# Fitting a minibinder to DNA polymerase III subunit alpha

This site on DNA polymerase III subunit alpha poses a mixed chemical problem. Its strands carry glutamates close to hydrophobic side chains, so a binder has to cover greasy surface without leaving charged groups or exposed backbone short of partners. All structures and binding effects described here come from computation, not measurement.

Target sequence: MNPTKMTYFEQEDILHLKFSDESETGSIEISPNMTAELNEDGELIGLEILEASAFIRDVILESAQGKLLNFSSAKVS

Starting binder sequence: LSLEELRRLGRKGRKEVREQAKSVEIIVKDPNIARRMAYMLIRAVERFIASERDKELIRRFKRVLKKLKENFAAFIESVILANLR

Here is the predicted structure of the unmutated complex.
């Protein structure tokens, strides 16, 4: 499942990760903002993330906080 | 649509909304961001497994977790290699 395709829906604030071109036949909410999309065999084919801006902000802020605690420059961003 | 409305629509309703919505593709070029995103997503699945009682779901999502780690490891490596050139 490579590469992962990520799509952001601006008005809805949804981030969708696509791991496979297979048809979705089911889903399971793994957390309030995250739903796993599954094929008929129960394999993960995608993820739907609500409040995606908050998720992305946490990814970026934790990265910045890590860099602020280091004495050397981070790798190329 | 509000967050509350999106949650109430469920999978089918939200999929239909996404099919008609404006969207952009996200490209991650920084390996540190890729690692952090992978970490957070993997932790979310681990928390689900830890809290779940259905043995079938636990077994299924342990397989999901293994595949997810492999896919993100490959994704992160590709980002790193692209930056070394």
């Amino acid at each position: 499942m490579n590469p992962t395709k990520m799509t952001y829906f601006e008005q809805e604030d949804i981030l969708h990760l696509k791991f496979s071109d297979e048809s979705e036949t089911g889903s399971i909410e793994i957390s309030p903002n995250m739903t796993a999309e599954l094929n008929e065999d129960g394999e993960l084919i995608g993820l739907e993330i609500l409040e995606a801006s908050a998720f992305i902000r946490d990814v970026i802020l934790e990265s910045a906080q890590g860099k602020l605690l280091n004495f050397s420059s981070a790798k190329v961003s | 649509l509000s967050l509350e409305e999106l949650r109430r629509l469920g999978r089918k309703g939200r999929k239909e909304v996404r099919e008609q919505a404006k969207s952009v593709e996200i490209i991650v070029k920084d390996p540190n961001i890729a690692r952090r995103m992978a970490y957070m997503l993997i932790r979310a699945v681990e928390r689900f497994i830890a809290s779940e009682r259905d043995k079938e779901l636990i077994r299924r999502f342990k397989r999901v977790l293994k595949k997810l780690k492999e896919n993100f490891a490959a994704f992160i490596e590709s980002v790193i290699l692209a930056n070394l050139r």

The binder has 85 residues, with four helices and a short strand. Each variant is built on the template, meaning the best design so far, and is compared with it. Mutations always refer to the binder, and target residues are labelled as such.

## Helix 2 and its partners in helices 3 and 4

R11I and L68V are made together. In helix 2, R11 lies against target E24, G26 and S27 and forms a salt bridge with that glutamate; in helix 4, L68 touches target F19 and L44. Placed in the template, the pair shifts predicted binding very unfavorably. I11 has no lasting contact, V68 keeps only target L44, and helix 1 loses part of its hold. Both the lost charge pair and the shorter hydrophobic side chain could contribute.

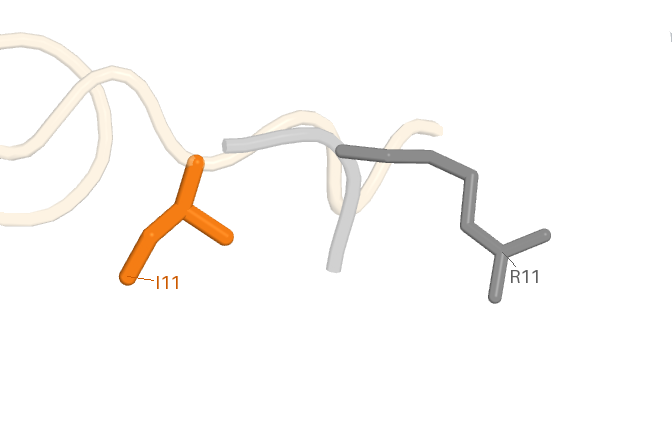
R11I, with the old binder laid onto the new pose, the old side chain gray and the new one orange; target residues, blue in close-ups, are too distant to appear here. The close-ups each come from a single predicted structure, whose polar contacts are dashed; the text follows the consensus of the predictions, so the two can differ.

R18Y replaces a helix 2 arginine that touches target F9, I14 and H16 and forms salt bridges with target E37 and E48. Flag on R18Y: possible no-op for predicted affinity. Y18 retains target F9 and I14 and hydrogen-bonds to target E48, while binder R11 picks up the bridge to target E37, perhaps compensating. The template stays.

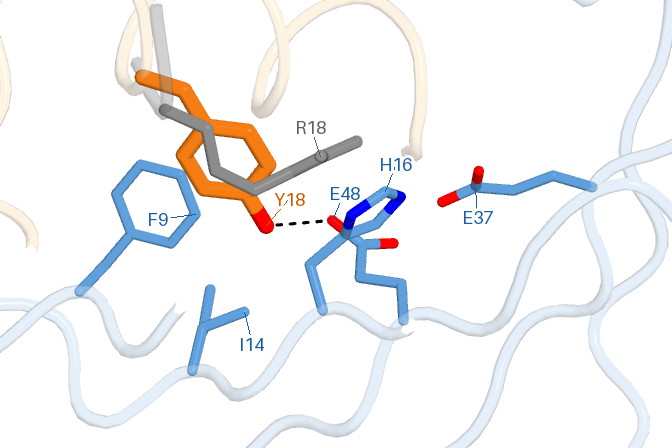
R18Y among target F9, I14, H16, E37 and E48.

R18Y is next paired with M40Y, at a helix 3 methionine resting on target F55, D58 and V59. The pair yields a binder predicted to be about equivalent to the template, and is not kept. Y40 meets the same residues, suggesting room for a ring, and R11 now bridges to target E37 and E48.

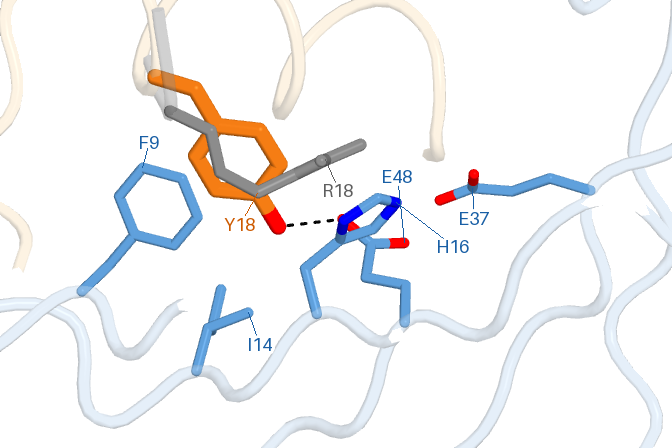
R18Y in the variant with M40Y, beside target F9, I14, H16, E37 and E48.

R18Y is also paired with N71P, at a helix 4 asparagine that only grazes target M1. Against the target, this makes for a worse binder in the model. P71 touches target F19, but L68 loses that contact. Since R18Y alone is neutral, suspicion falls on proline, which lacks a backbone NH and may distort the helix.

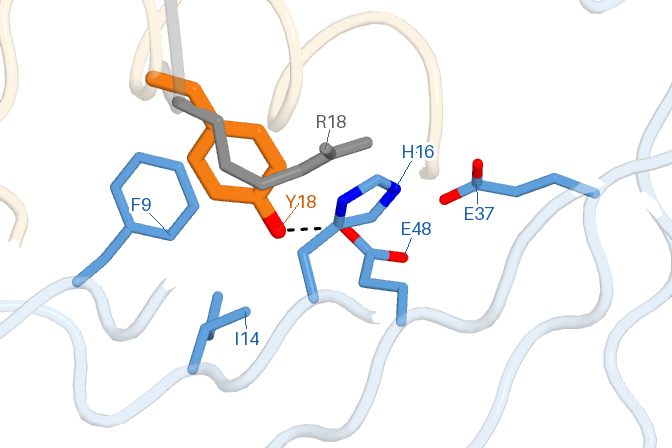
R18Y in the variant with N71P, beside target F9, I14, H16, E37 and E48.

## Helices 3 and 4 and the loops flanking the strand

R60K alters a helix 4 arginine lying against target G42. In this model, it appears to leave the binder no better or worse at binding. K60 only brushes target L38 and G42, so the arginine's contact probably contributes little. The template keeps R60.

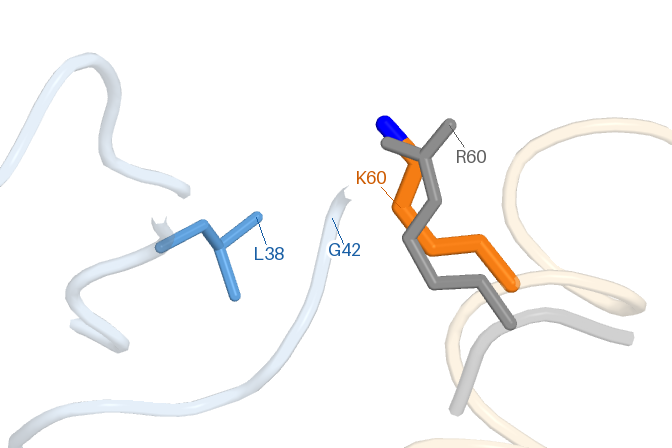
R60K near target L38 and G42.

A21Y and I26T flank the binder's strand. A21 touches target F9, while I26 pairs its backbone with target M6 and nestles against target M6 and Y8. Together they shift computed binding sharply for the worse. Y21 meets target E12 instead. T26 keeps the backbone bond, but both it and V24 lose their packing against target Y8. Thinner hydrophobic cover over the paired strands is a plausible cause, though the bulky tyrosine may share the blame.

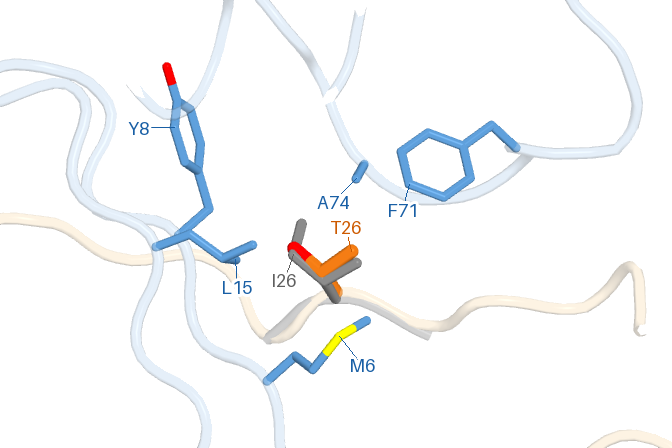
I26T with target M6, Y8, L15, F71 and A74.

A74D puts a charge on a helix 4 position with no persistent target contact. Flag on A74D: predicted affinity looks unchanged. D74 also stays clear of the target, which probably explains the tolerance. The starting design remains the template.

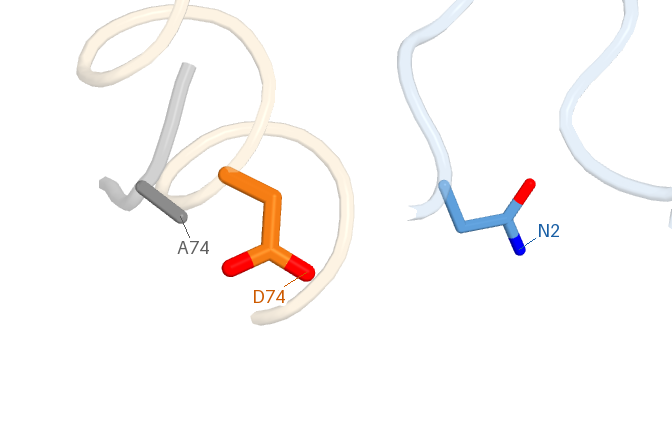
A74D with target N2.

F48R replaces a helix 3 phenylalanine that sits on target I28 and I30. Applied to this binder, it yields a far tighter predicted binder and becomes the template. R48 still lies against target I30 and also hydrogen-bonds to its backbone. Nearby, binder L41, V45 and R60 gain contacts with target I49, I30 and I28, respectively. A flexible chain with a polar tip may suit this strand edge better than a rigid ring, and may let its neighbors settle closer.

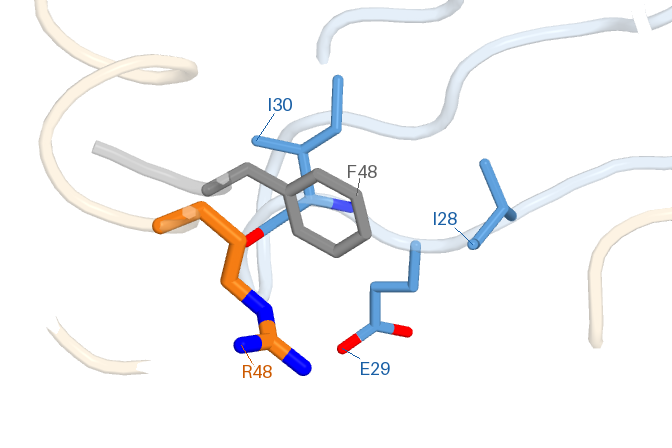
F48R beside target I28, E29 and I30.

I27V trims a loop residue that makes no sustained contact with the target. The prediction is an essentially unchanged binder. V27 is no more engaged, so the missing methyl group seems immaterial, and the template keeps I27.

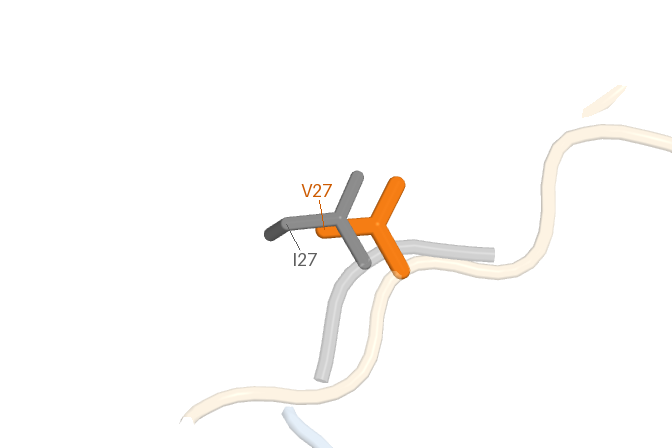
I27V, with no target residue near enough to draw.

## Helix 1, the strand and the sides of the interface

R7Y changes a helix 1 arginine that hydrogen-bonds to target N33. In this model, the binder appears no better or worse for it, and R7 stays. Y7 keeps that bond, adds one to the backbone of target P32, and leans on target P32 and L50. Meanwhile R48 loses its bond to the target backbone and L41 leaves target I49, so gains and losses may cancel.

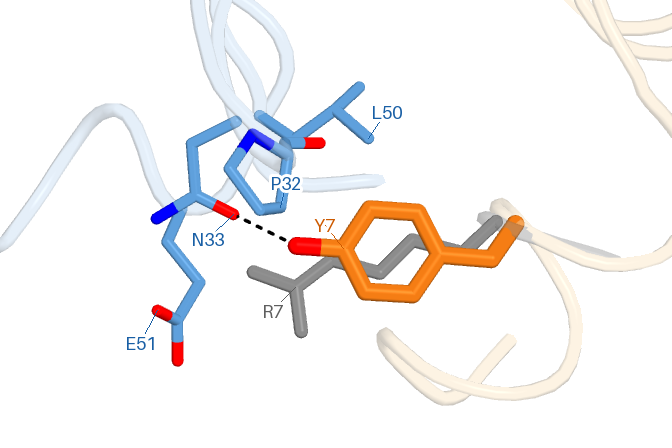
R7Y with target P32, N33, L50 and E51.

E25Y replaces a strand glutamate lying alongside target K5. Placed in the template, it leaves predicted binding about where it was, and is not retained. Y25 touches and hydrogen-bonds to target K5 and makes a backbone bond with target A74. These added bonds may be too exposed to water to count for much.

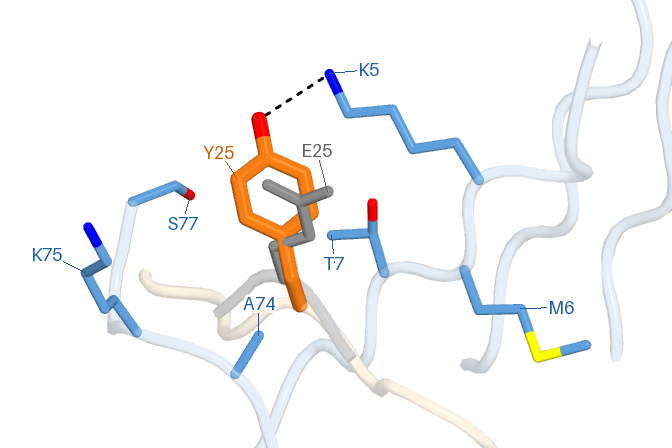
E25Y with target K5, M6, T7, A74, K75 and S77.

L57H and L68P both fall in helix 4, where L57 skims target I28 and L68 covers target F19 and L44. Flag on the pair: possible large loss of predicted affinity. The binder adopts a different pose, with H57 against target L61 and A64 and P68 disengaged. Proline plausibly disrupts the helix and removes a hydrophobic anchor, but its effect is not separated from the histidine's.

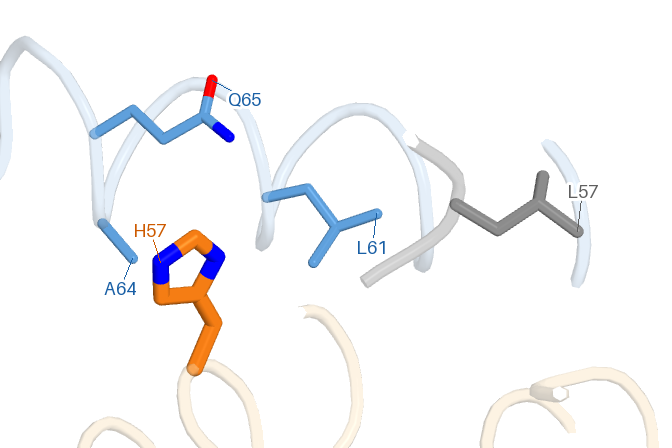
L57H with target L61, A64 and Q65, the old binder laid onto the new pose.

R36K alters a helix 3 arginine that touches target V59 and forms a salt bridge with target E62. It yields a binder computed to be on a par with the template, which keeps R36. K36 reproduces both interactions, suggesting that either long, positive side chain serves.

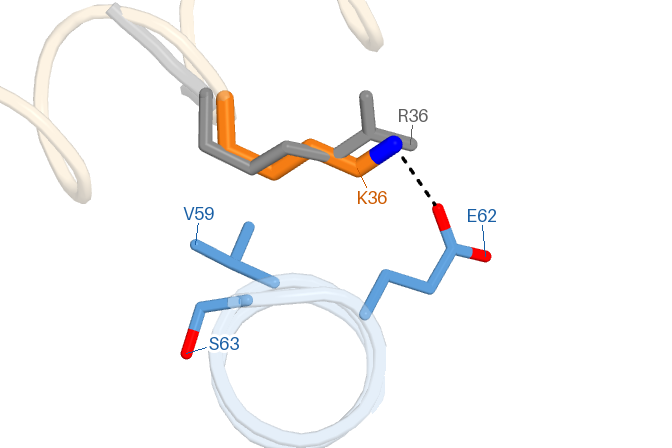
R36K beside target V59, E62 and S63.

L57I exchanges the leucine that skims target I28 for its isomer. Against the target, this makes for a much unchanged binder in the prediction, and L57 stays. I57 is just as marginal a contact. R48 again loses its bond to the target backbone at no evident cost, so that bond alone is unlikely to explain the benefit of F48R.

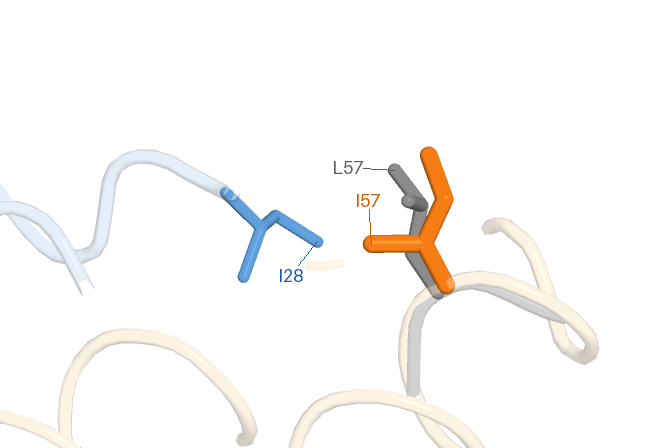
L57I near target I28.

## The acidic patch and the target's helix

R11H changes the arginine that, in this template, touches target E24, S27 and T35 and pairs with the glutamate's charge. In this model, it appears to leave the binder better at binding, and it joins F48R in the template. H11 keeps those neighbors, reaches target E37 and E48, and hydrogen-bonds to target E24 and E48. Binder K15 and R18 also gain packing against target E24 and E48, respectively. A compact polar ring may fit among these carboxylates well enough to outweigh the lost salt bridge.

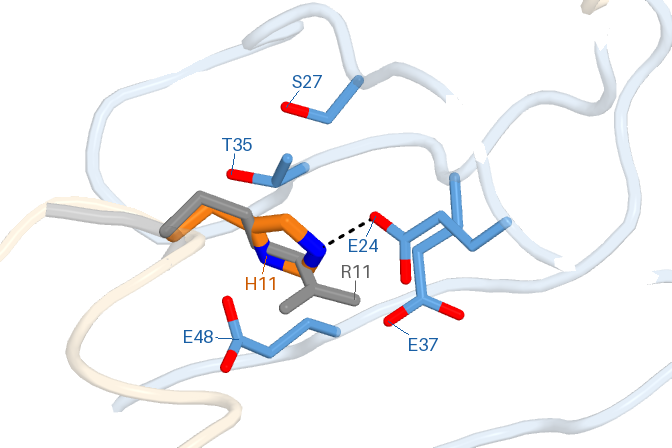
R11H among target E24, S27, T35, E37 and E48.

K15Y and I33Y come together. K15, in helix 2, forms a salt bridge with target E24, and I33, in helix 3, touches target V59. The pair shifts modelled binding unfavorably. The pose moves: Y15 only grazes target I56, Y33 meets target V59 and I60, and binder L3 and L6 lose contacts. The missing charge, the added bulk or both may displace the binder.

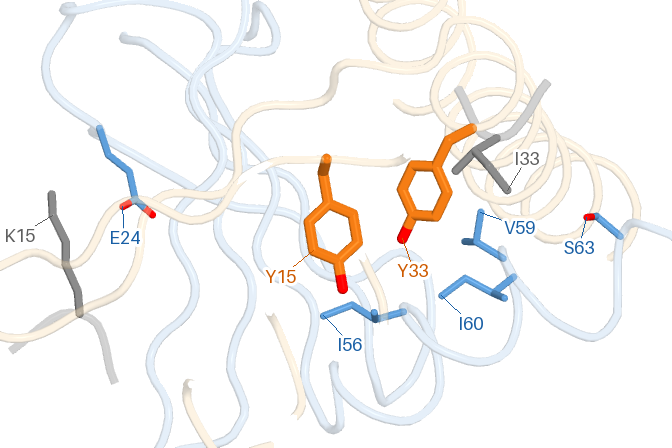
I33Y and K15Y with target E24, I56, V59, I60 and S63.

R7E reverses the charge of the residue bonded to target N33, and M40I changes the one resting on target F55, D58 and V59. Flag on the pair: possible no-op for computed affinity. E7 has only glancing contacts, while I40 keeps the methionine's partners. The bond from position 7 seems dispensable, and position 40 again appears tolerant of shape. Neither mutation is carried forward.

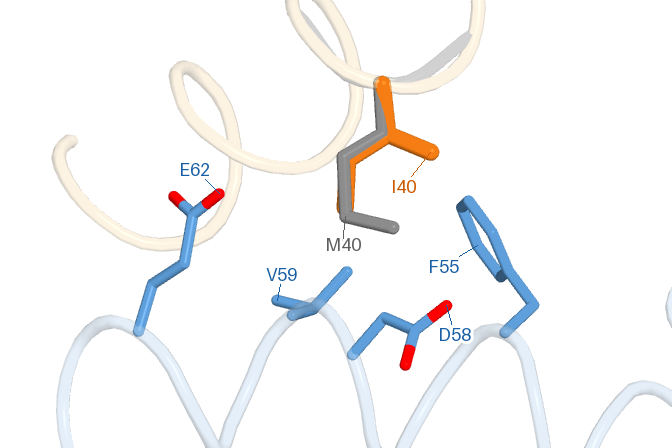
M40I against target F55, D58, V59 and E62.

## Hydrophobic residues in the target's loops

F72M is combined with R85Q. In this template, F72 of helix 4 touches target L17, and the terminal R85 has no stable partner on the target. The pair yields a tighter predicted binder and enters the template. M72 lies against target F19, while Q85 remains free. Binder L41, A44 and R63 gain contacts with target L47, M34 and E43, respectively. Flexible methionine may let the helices seat better, but the reduced positive charge could also matter, so the credit belongs to the pair.

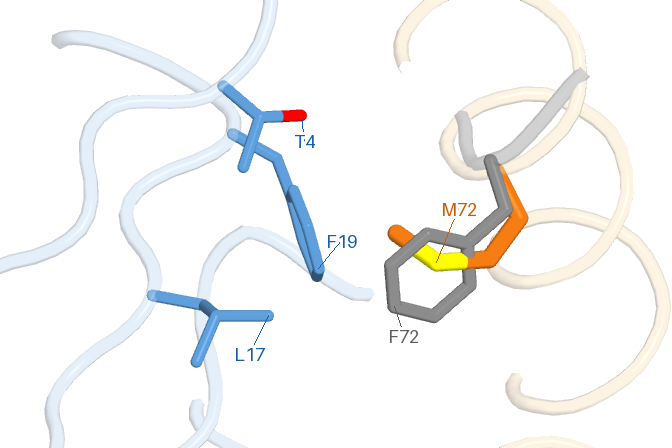
F72M with target T4, L17 and F19.

A44V enlarges a helix 3 alanine that touches target M34. Against the target, it makes for a binder predicted to be about the same. V44 meets the same methionine and finds no new partner, so the extra bulk seems tolerated but unrewarded. The template keeps A44.

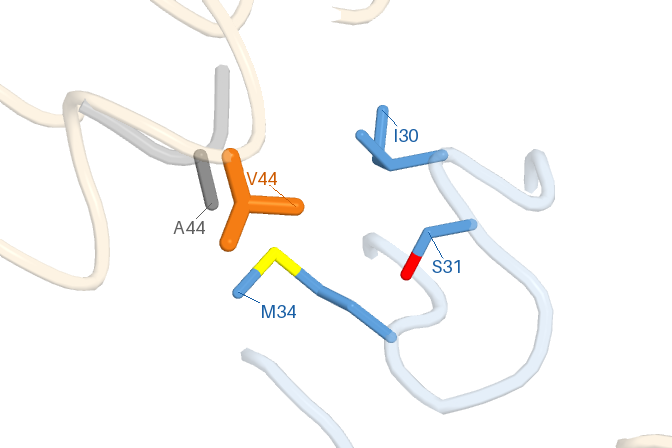
A44V beside target I30, S31 and M34.

## The whole interface

The best design carries R11H, F48R, F72M and R85Q. It is predicted to bind far better than the start, and its interface is modelled with confidence.

Final binder sequence: LSLEELRRLGHKGRKEVREQAKSVEIIVKDPNIARRMAYMLIRAVERRIASERDKELIRRFKRVLKKLKENMAAFIESVILANLQ

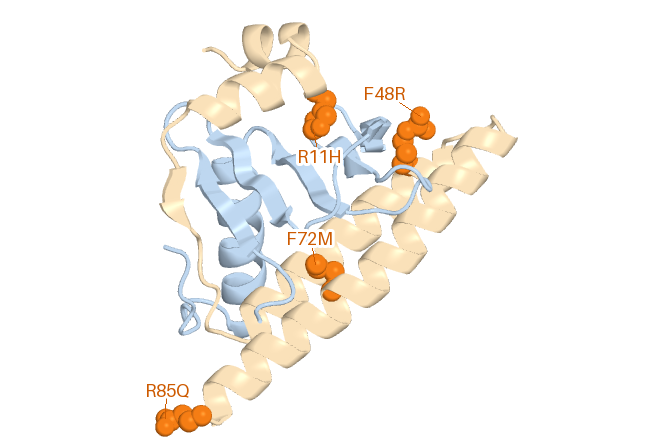
The final complex, with the target pale blue, the binder pale orange and the side chains that differ from the start as orange spheres.

The predictions favor polar side chains where the target presents carboxylates or open backbone. The clearest cases, each tested alone, are arginine over phenylalanine at binder position 48, beside target I30, and histidine over arginine at position 11, between target E24 and E48. Binder R14, K15 and R18 supply positive charge around that acidic patch, although a hydrogen-bonding tyrosine can stand in at position 18.

Elsewhere, the favored design keeps hydrophobic cover. Binder V24 and I26 pair with the backbone of target Y8 and M6 and shield their side chains, M40 and L41 meet target F55, and L68 and M72 gather around target F19. Binder position 40 accepts methionine, isoleucine or tyrosine, and positions 36 and 60 take arginine or lysine. The changes tried at 7, 25, 27, 44 and 74 make little predicted difference, even when they add contacts.

The predictions disfavor proline in helix 4. They also warn against removing charge from positions 11 and 15 without restoring a polar contact, shrinking the hydrophobic side chains at 26 and 68, and placing tyrosine at 21 or 33. All of these warnings come from paired mutations, so they are firmer for the combinations than for any single residue.